The starting design was a 68-residue minibinder set against a Rieske domain-containing protein from Pseudonocardiaceae.

Target: METTRWVATVPFADLARRRRLRVEVDGRPVALFLAGDRVVALDDVCIHKGRSLARGVLWQGRVVCPAHQWAFDPVTGRADGRDECQPVHDVRVVDGVIHVDALPRTQEEN

Starting design: GPDYKLELIERFIHPKDKNIYFFIFRLTDKDGETDYDATFNKKTGSVESDPDYEKIKKIIKKIIKALQ

The two are predicted to dock like this:
């Protein structure tokens, strides 16, 4: 049984130009952001109302959804002030290309 | 001048500080697409873009003036 499914997506240079990108990972839209020098990946469809996170901003360490202004920790996916978590994906850069693990990280239960 | 397309992609207000307005612009030219994140601070009057681009700042100032 596979525990990861790495998918090549876009060059890192493209993310550096766009600051955020929506990519398809095994048919699932994923939003990529640069958080400092770290690439982070979250499901693009916001768990709140389904708005694209790739149309939002990374502001002061939070991914801000433009439609309803929910804010998420880009590493854990946790919504600020709420119990909900946006699915997040592991990322690696190989030879200048961003790879995303198509299997989202399992949120730890309390 | 050069052939390019500059679009306002999104505009929205900061969830907690209602003095901060966000703007996302996309420049499309022969080299590809570049996004600019910009802010307007209603309290200070400051307009910033990242990357810095004076044309975007002028557009934002016009948008803000038209609202008030």
């Amino acid at each position: 049984m596979e525990t990861t499914r790495w998918v090549a997506t876009v060059p890192f240079a493209d993310l550096a130009r766009r600051r955020r990108l929506r990519v398809e990972v095994d048919g699932r839209p994923v939003a990529l952001f640069l958080a400092g020098d770290r690439v982070v990946a979250l499901d693009d469809v916001c768990i709140h109302k389904g708005r694209s996170l790739a149309r939002g901003v990374l502001w002061q360490g939070r991914v801000v959804c433009p439609a309803h202004q929910w804010a998420f920790d880009p590493v854990t996916g946790r919504a600020d002030g709420r119990d909900e978590c946006q699915p997040v994906h592991d990322v690696r850069v190989v030879d200048g290309v961003i790879h995303v693990d198509a299997l989202p990280r399992t949120q730890e239960e309390n | 001048g050069p052939d390019y397309k500059l679009e306002l992609i999104e505009r929205f207000i900061h969830p907690k500080d209602k003095n901060i307005y966000f703007f996302i612009f996309r420049l499309t030219d022969k080299d590809g697409e570049t996004d600019y994140d910009a802010t307007f601070n209603k309290k200070t009057g400051s307009v910033e873009s990242d990357p810095d681009y004076e044309k975007i700042k002028k557009i934002i100032k016009k948008i803000i003036k038209a609202l008030q």

The binder's F12, H14, P15, F22 and I24 lay over a largely nonpolar target patch around V57, W59, V64 and P66. Its acidic E33, D35, D37 and D50 faced the target's run of arginines, R17 to R20, while its E10 paired with target R51 and R55.

All structures and outcomes here came from computational prediction, and none was measured in a lab. Each mutant was built on the running best, initially the starting design, and its changes were discarded unless noted.

## Mutant 1: positions 20, 33 and 35

According to the structural model, I20Y, E33V and D35S left binding about the same. On the binder's third strand, V33 and S35 gave up salt bridges to target R18 and R20. However, both rested against R18, and S35 hydrogen-bonded to R20 while keeping the backbone bond to target R17, which may have compensated. Y20 made no lasting contact.

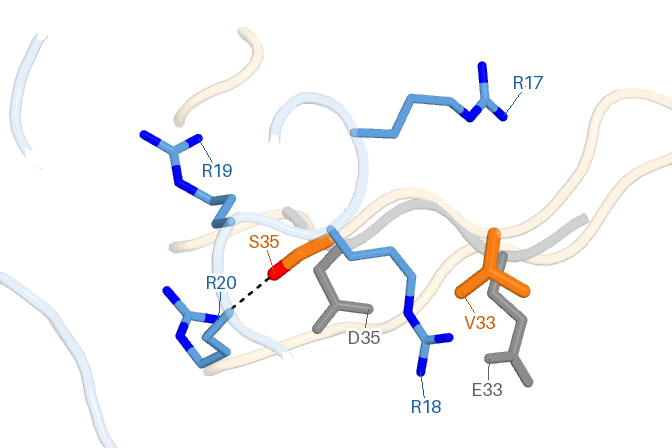
D35S and E33V beside target R17 to R20, with old side chains gray, new ones orange and target residues blue. Only one of the repeated predictions is pictured each time, with dashes for its possible hydrogen bonds; the description keeps to bonds found in a majority of the models.

## Mutant 2: positions 26 and 32

With R26E and G32Y, the complex was predicted to form less readily. Binder R26 sat near the like-charged target R18, so an acid looked sensible there, and the loop residue G32 only grazed target R17. The mutant could not be placed reliably, leaving no contacts to explain the decline.

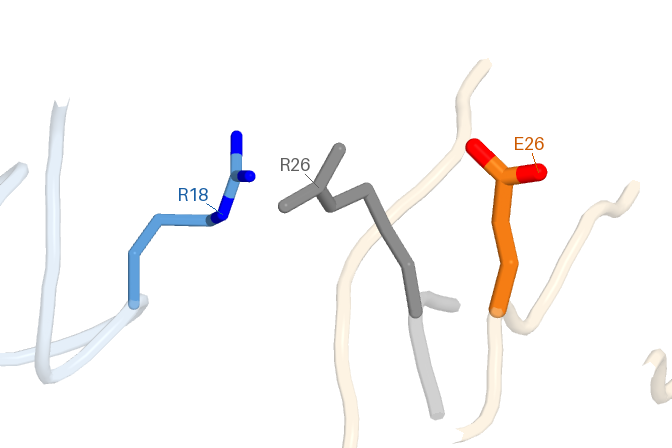
R26E near target R18.

## Mutant 3: positions 14, 16 and 50

As a result of H14Y, K16F and D50T, predicted affinity rose, and this became the running best. Y14 lost the histidine's hydrogen bond to target W59 but lay against both W59 and V64. F16 reached target A71 and D80, where lysine had held nothing. T50 traded a salt bridge with target R19 for simple contact. Broader nonpolar coverage by the two loop aromatics was a plausible cause, though no change was tested alone.

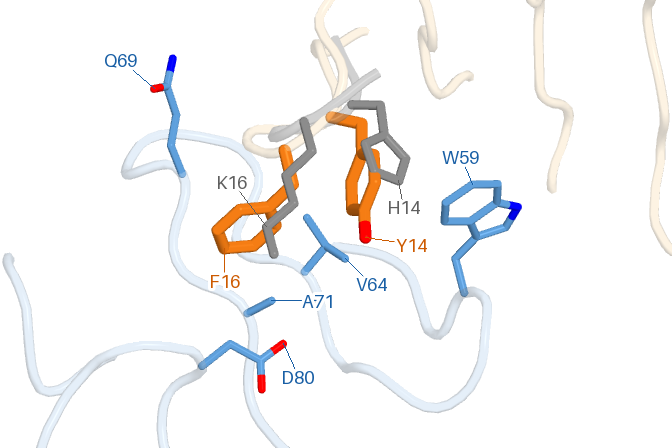
H14Y and K16F with target W59, V64, Q69, A71 and D80.

## Mutant 4: positions 26 and 37

Grafting R26Q and D37E onto the running best greatly loosened its predicted grip. Q26 removed a positive charge near target R18, and E37 lengthened the acid that had bridged target R19 and R20. Both seemed mild, and without a trustworthy modelled arrangement the loss went unexplained.

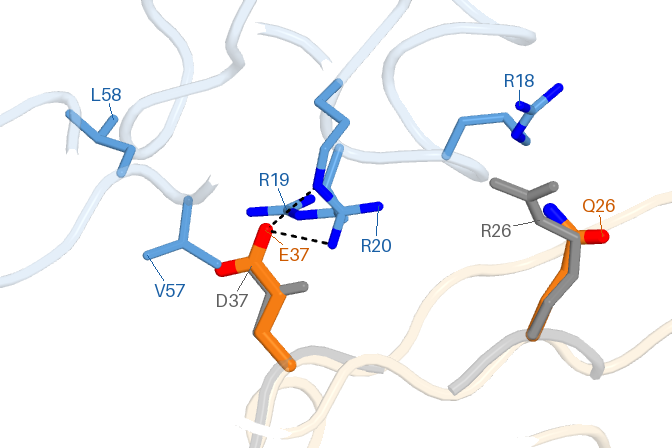
D37E and R26Q with target R18, R19 and R20.

## Mutant 5: positions 37, 39 and 62

Bearing D37E, T39V and K62E, the binder was expected to bind less strongly. E37 kept both salt bridges and added contact with target V57, V39 met target W59 as threonine had, and position 62 on the binder's helix stayed clear of the target. These contacts did not account for the drop.

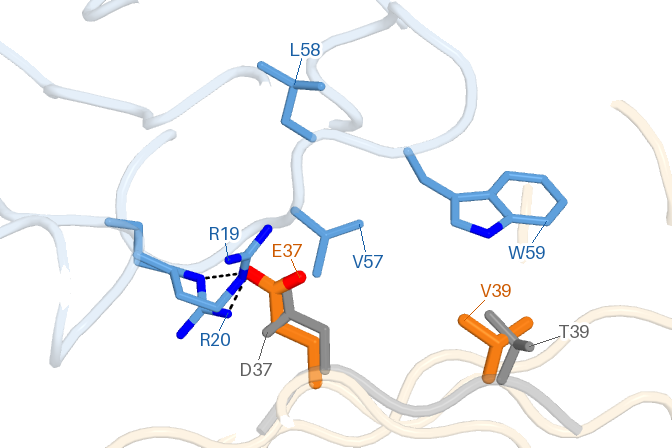
D37E and T39V with target R19, R20, V57 and W59.

## Mutant 6: positions 12 and 22

The model indicated that F12P and F22L decreased binding. F12 had spanned target G56, V57, V64 and P66, whereas proline reached only V57. L22 merely brushed V57 and W59, which F22 had covered. Losing two broad rings probably left the patch underfilled, and proline, lacking a backbone NH, tends to suit strands poorly.

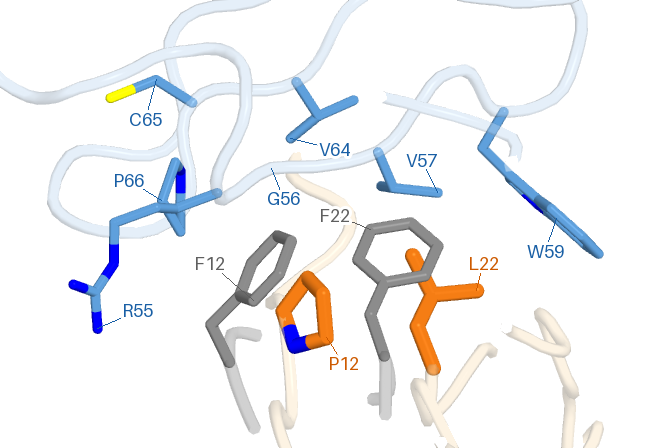
F12P and F22L over target G56, V57, W59, V64 and P66.

## Mutant 7: positions 10 and 52

Given E10D and D52K, the complex was computed to form more readily, and both changes joined the running best. The shorter D10 kept the salt bridge to target R55, while position 52 touched nothing before or after. Elsewhere, binder P15 settled against target A67 and H68 and gained a backbone hydrogen bond to Q69, although binder F12 and F22 left target V64. The benefit may have come from this reseating.

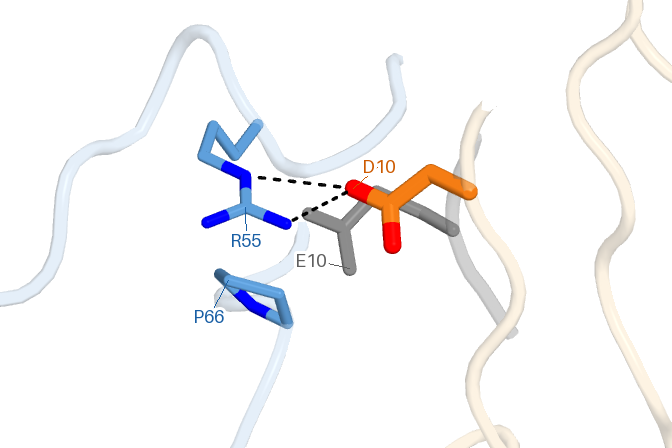
E10D with target R55 and P66.

## Mutant 8: positions 12, 16 and 26

F12V, F16Y and R26Q cost a great deal of predicted affinity. V12 lost the phenylalanine's hold on target G56, V57 and P66. Where F16 had met target Q69, W70 and A71, Y16 kept only A71, and Q26 hardly reached target R18. Binder D10's salt bridge also vanished. Thinner nonpolar contact was a likely contributor.

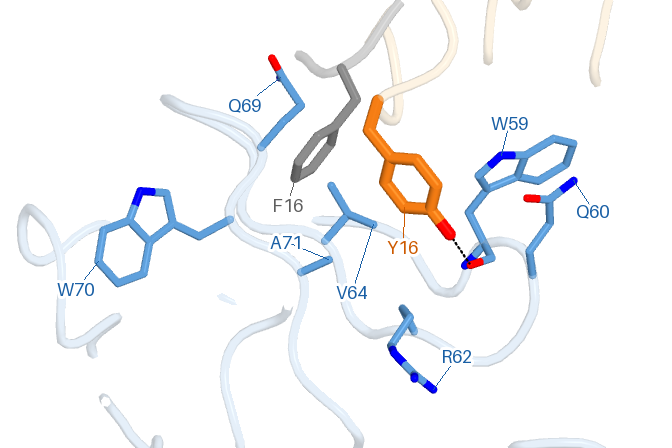
F16Y near target Q69, W70 and A71.

## Mutant 9: positions 16 and 33

Adding F16E and E33I sharply weakened the modelled grip. E16 only skimmed target Q69, abandoning W70 and A71, and I33 replaced the salt bridge to target R18 with nonpolar contact. Since a similar swap at 33 was tolerated in mutant 1, suspicion fell more on exchanging the ring at 16 for a charge.

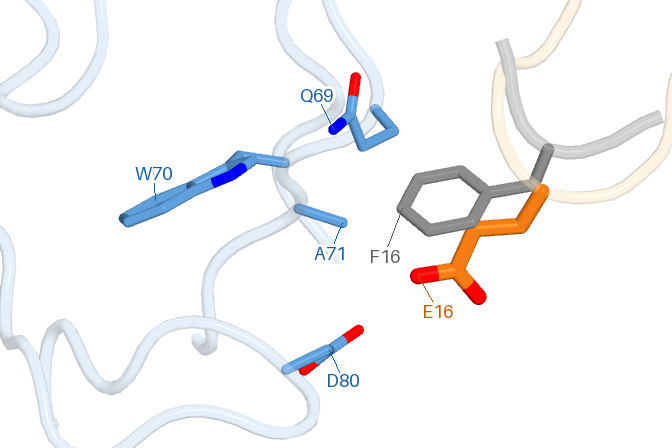
F16E with target Q69, W70, A71 and D80.

## Mutant 10: positions 13 and 22

Carrying I13E and F22M, the binder was predicted to bind far less strongly. E13 lost isoleucine's faint touch on target P66, while M22 still met target V57 and W59. Those small differences explained little, but binder D10, F12 and P15 each lost a contact, suggesting a wider shift.

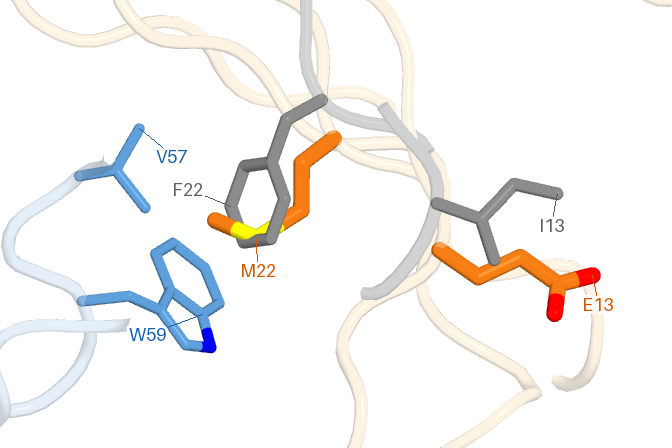
F22M and I13E with target V57 and W59.

## Mutant 11: positions 10 and 31

In the model, D10F and D31E greatly decreased binding. Phenylalanine could not supply D10's salt bridge to target R55, whereas the loop residue D31 had scarcely met target R17. The missing charge pair was a reasonable suspect, but no dependable structure emerged to check it.

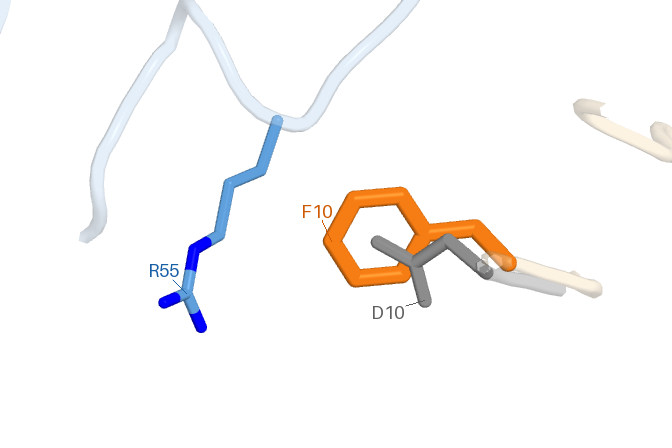
D10F beside target R55.

## Mutant 12: positions 53, 54 and 61

After Y53D, E54P and K61E, the complex was expected to form about as readily. These positions, in the binder's helix and the loop before it, made no stable target contact in either version, which probably explained the tolerance.

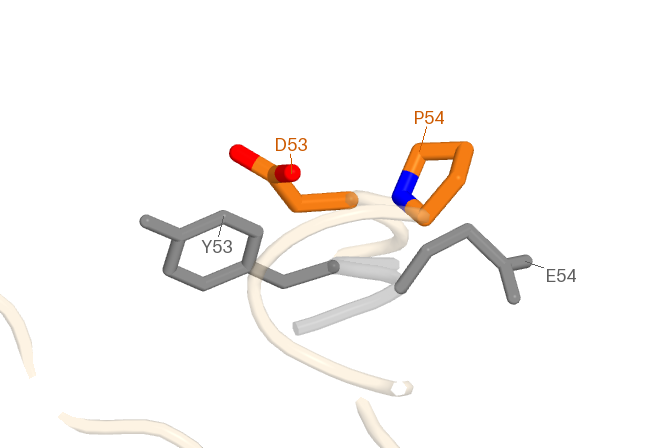
Y53D and E54P, with the old binder laid onto the new pose and no target residue close enough to draw.

## Mutant 13: positions 46 and 51

With S46T and P51A, computed affinity increased, and both were carried into the running best. Position 46, on the fourth strand, stayed off the target, and A51 gave up proline's slight touch on target R19. Binder T39 regained contact with target W59, but so it had in mutant 12, so the contacts left the gain unexplained.

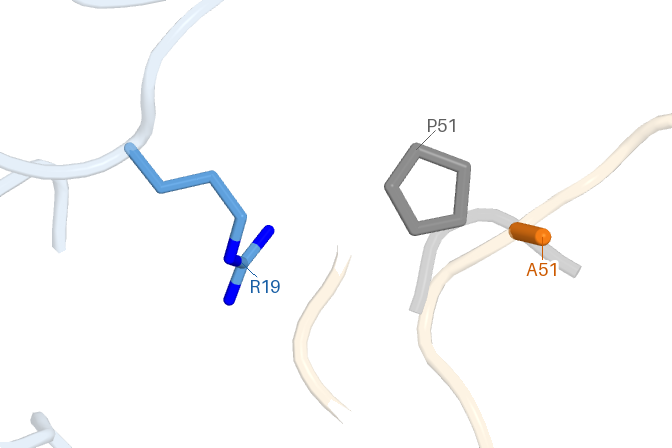
P51A near target R19.

## Mutant 14: positions 15 and 16

Introducing P15S and F16S loosened the predicted grip severely. S15 formed new hydrogen bonds with target H68 and Q69 but lost contact with A67, and S16 lost all of phenylalanine's contacts. Small polar residues apparently could not replace the fit of the two rings.

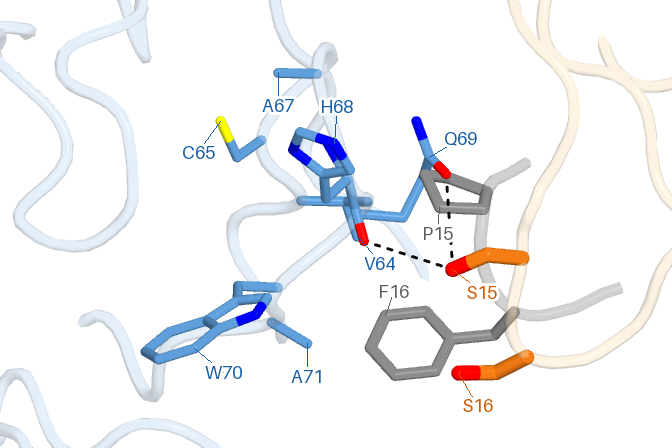
P15S and F16S with target A67, H68, Q69, W70 and A71.

## Mutant 15: positions 10 and 22

With D10L and F22Y in place, the binder was modelled as binding much less strongly. Y22 still covered target V57 and W59, but L10 lost the salt bridge and hardly met target R55. Binder F12 and P15 also shed contacts. Alongside mutant 11, this suggested that R55 favored an acidic partner.

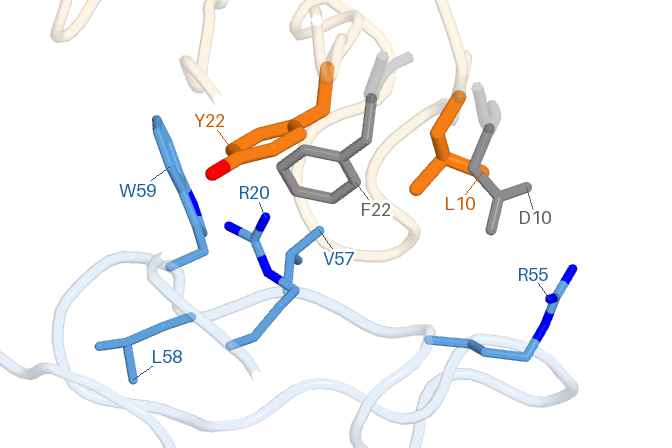
F22Y and D10L with target R55, V57 and W59.

## Mutant 16: positions 13 and 14

According to the prediction, I13V and Y14N reduced binding steeply. V13 no longer brushed target P66, and N14 kept target W59 but missed V64. Binder P15 left target A67 and H68 and lost its bond to Q69, so the smaller residues may have let the loop slip.

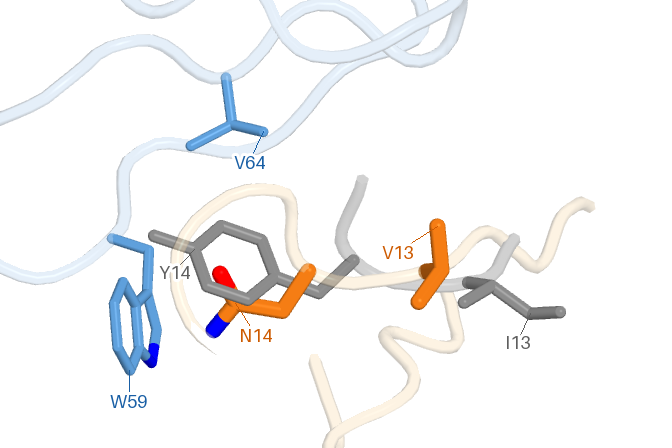
Y14N and I13V with target W59 and V64.

## Mutant 17: positions 11, 26 and 37

With R11Q, R26Q and D37E, the complex was predicted to form less readily. Position 11 stayed off the target, Q26 made only glancing contact with target R18, and E37 kept its bridges to target R19 and R20. The contacts again offered no clear cause.

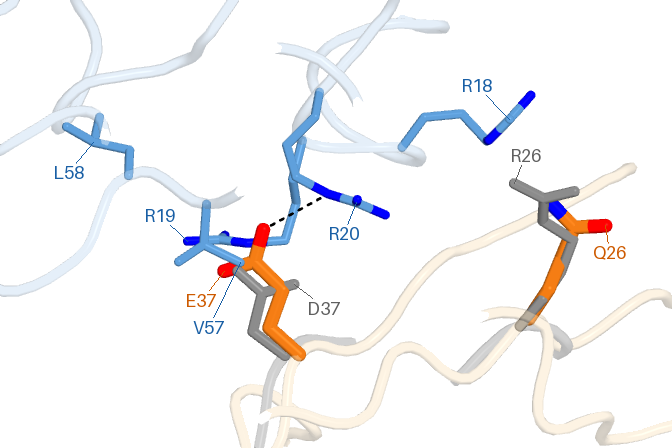
D37E and R26Q with target R18, R19, R20 and V57.

## What the target wants

The overall best was mutant 13, which combined E10D, H14Y, K16F, S46T, D50T, P51A and D52K. It was predicted to bind far better than the start, with a confidently modelled interface.

Final design: GPDYKLELIDRFIYPFDKNIYFFIFRLTDKDGETDYDATFNKKTGTVESTAKYEKIKKIIKKIIKALQ

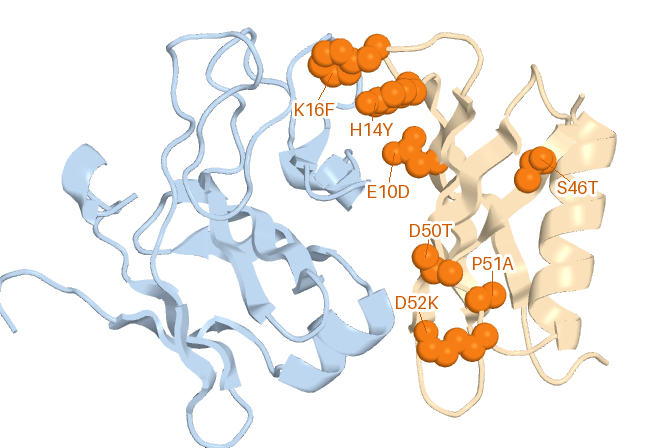
The final complex, with the target pale blue, the binder pale orange and side chains that differ from the start as orange spheres.

Because changes always came in groups, the preferences at single positions remained inferences. The predictions favored rings along the target's nonpolar patch: binder F12 over G56, V57 and P66, Y14 over W59 and V64, and F22 over V57 and W59. They also favored binder P15 and F16 against the target loop from A67 to A71.

Around that core, they favored acids facing arginines, with binder D10 at target R55 and binder D37 at target R19 and R20. Binder E33 and D35 paired with target R18, but their charges looked more negotiable, in a mutant that kept the backbone bond from position 35 to target R17.

The predictions argued against smaller or more polar residues at binder positions 12 to 16, nonpolar ones at 10, and replacing F22. Every mutant that lengthened D37 or replaced binder R26 also fared worse, even though R26 sat beside a like charge.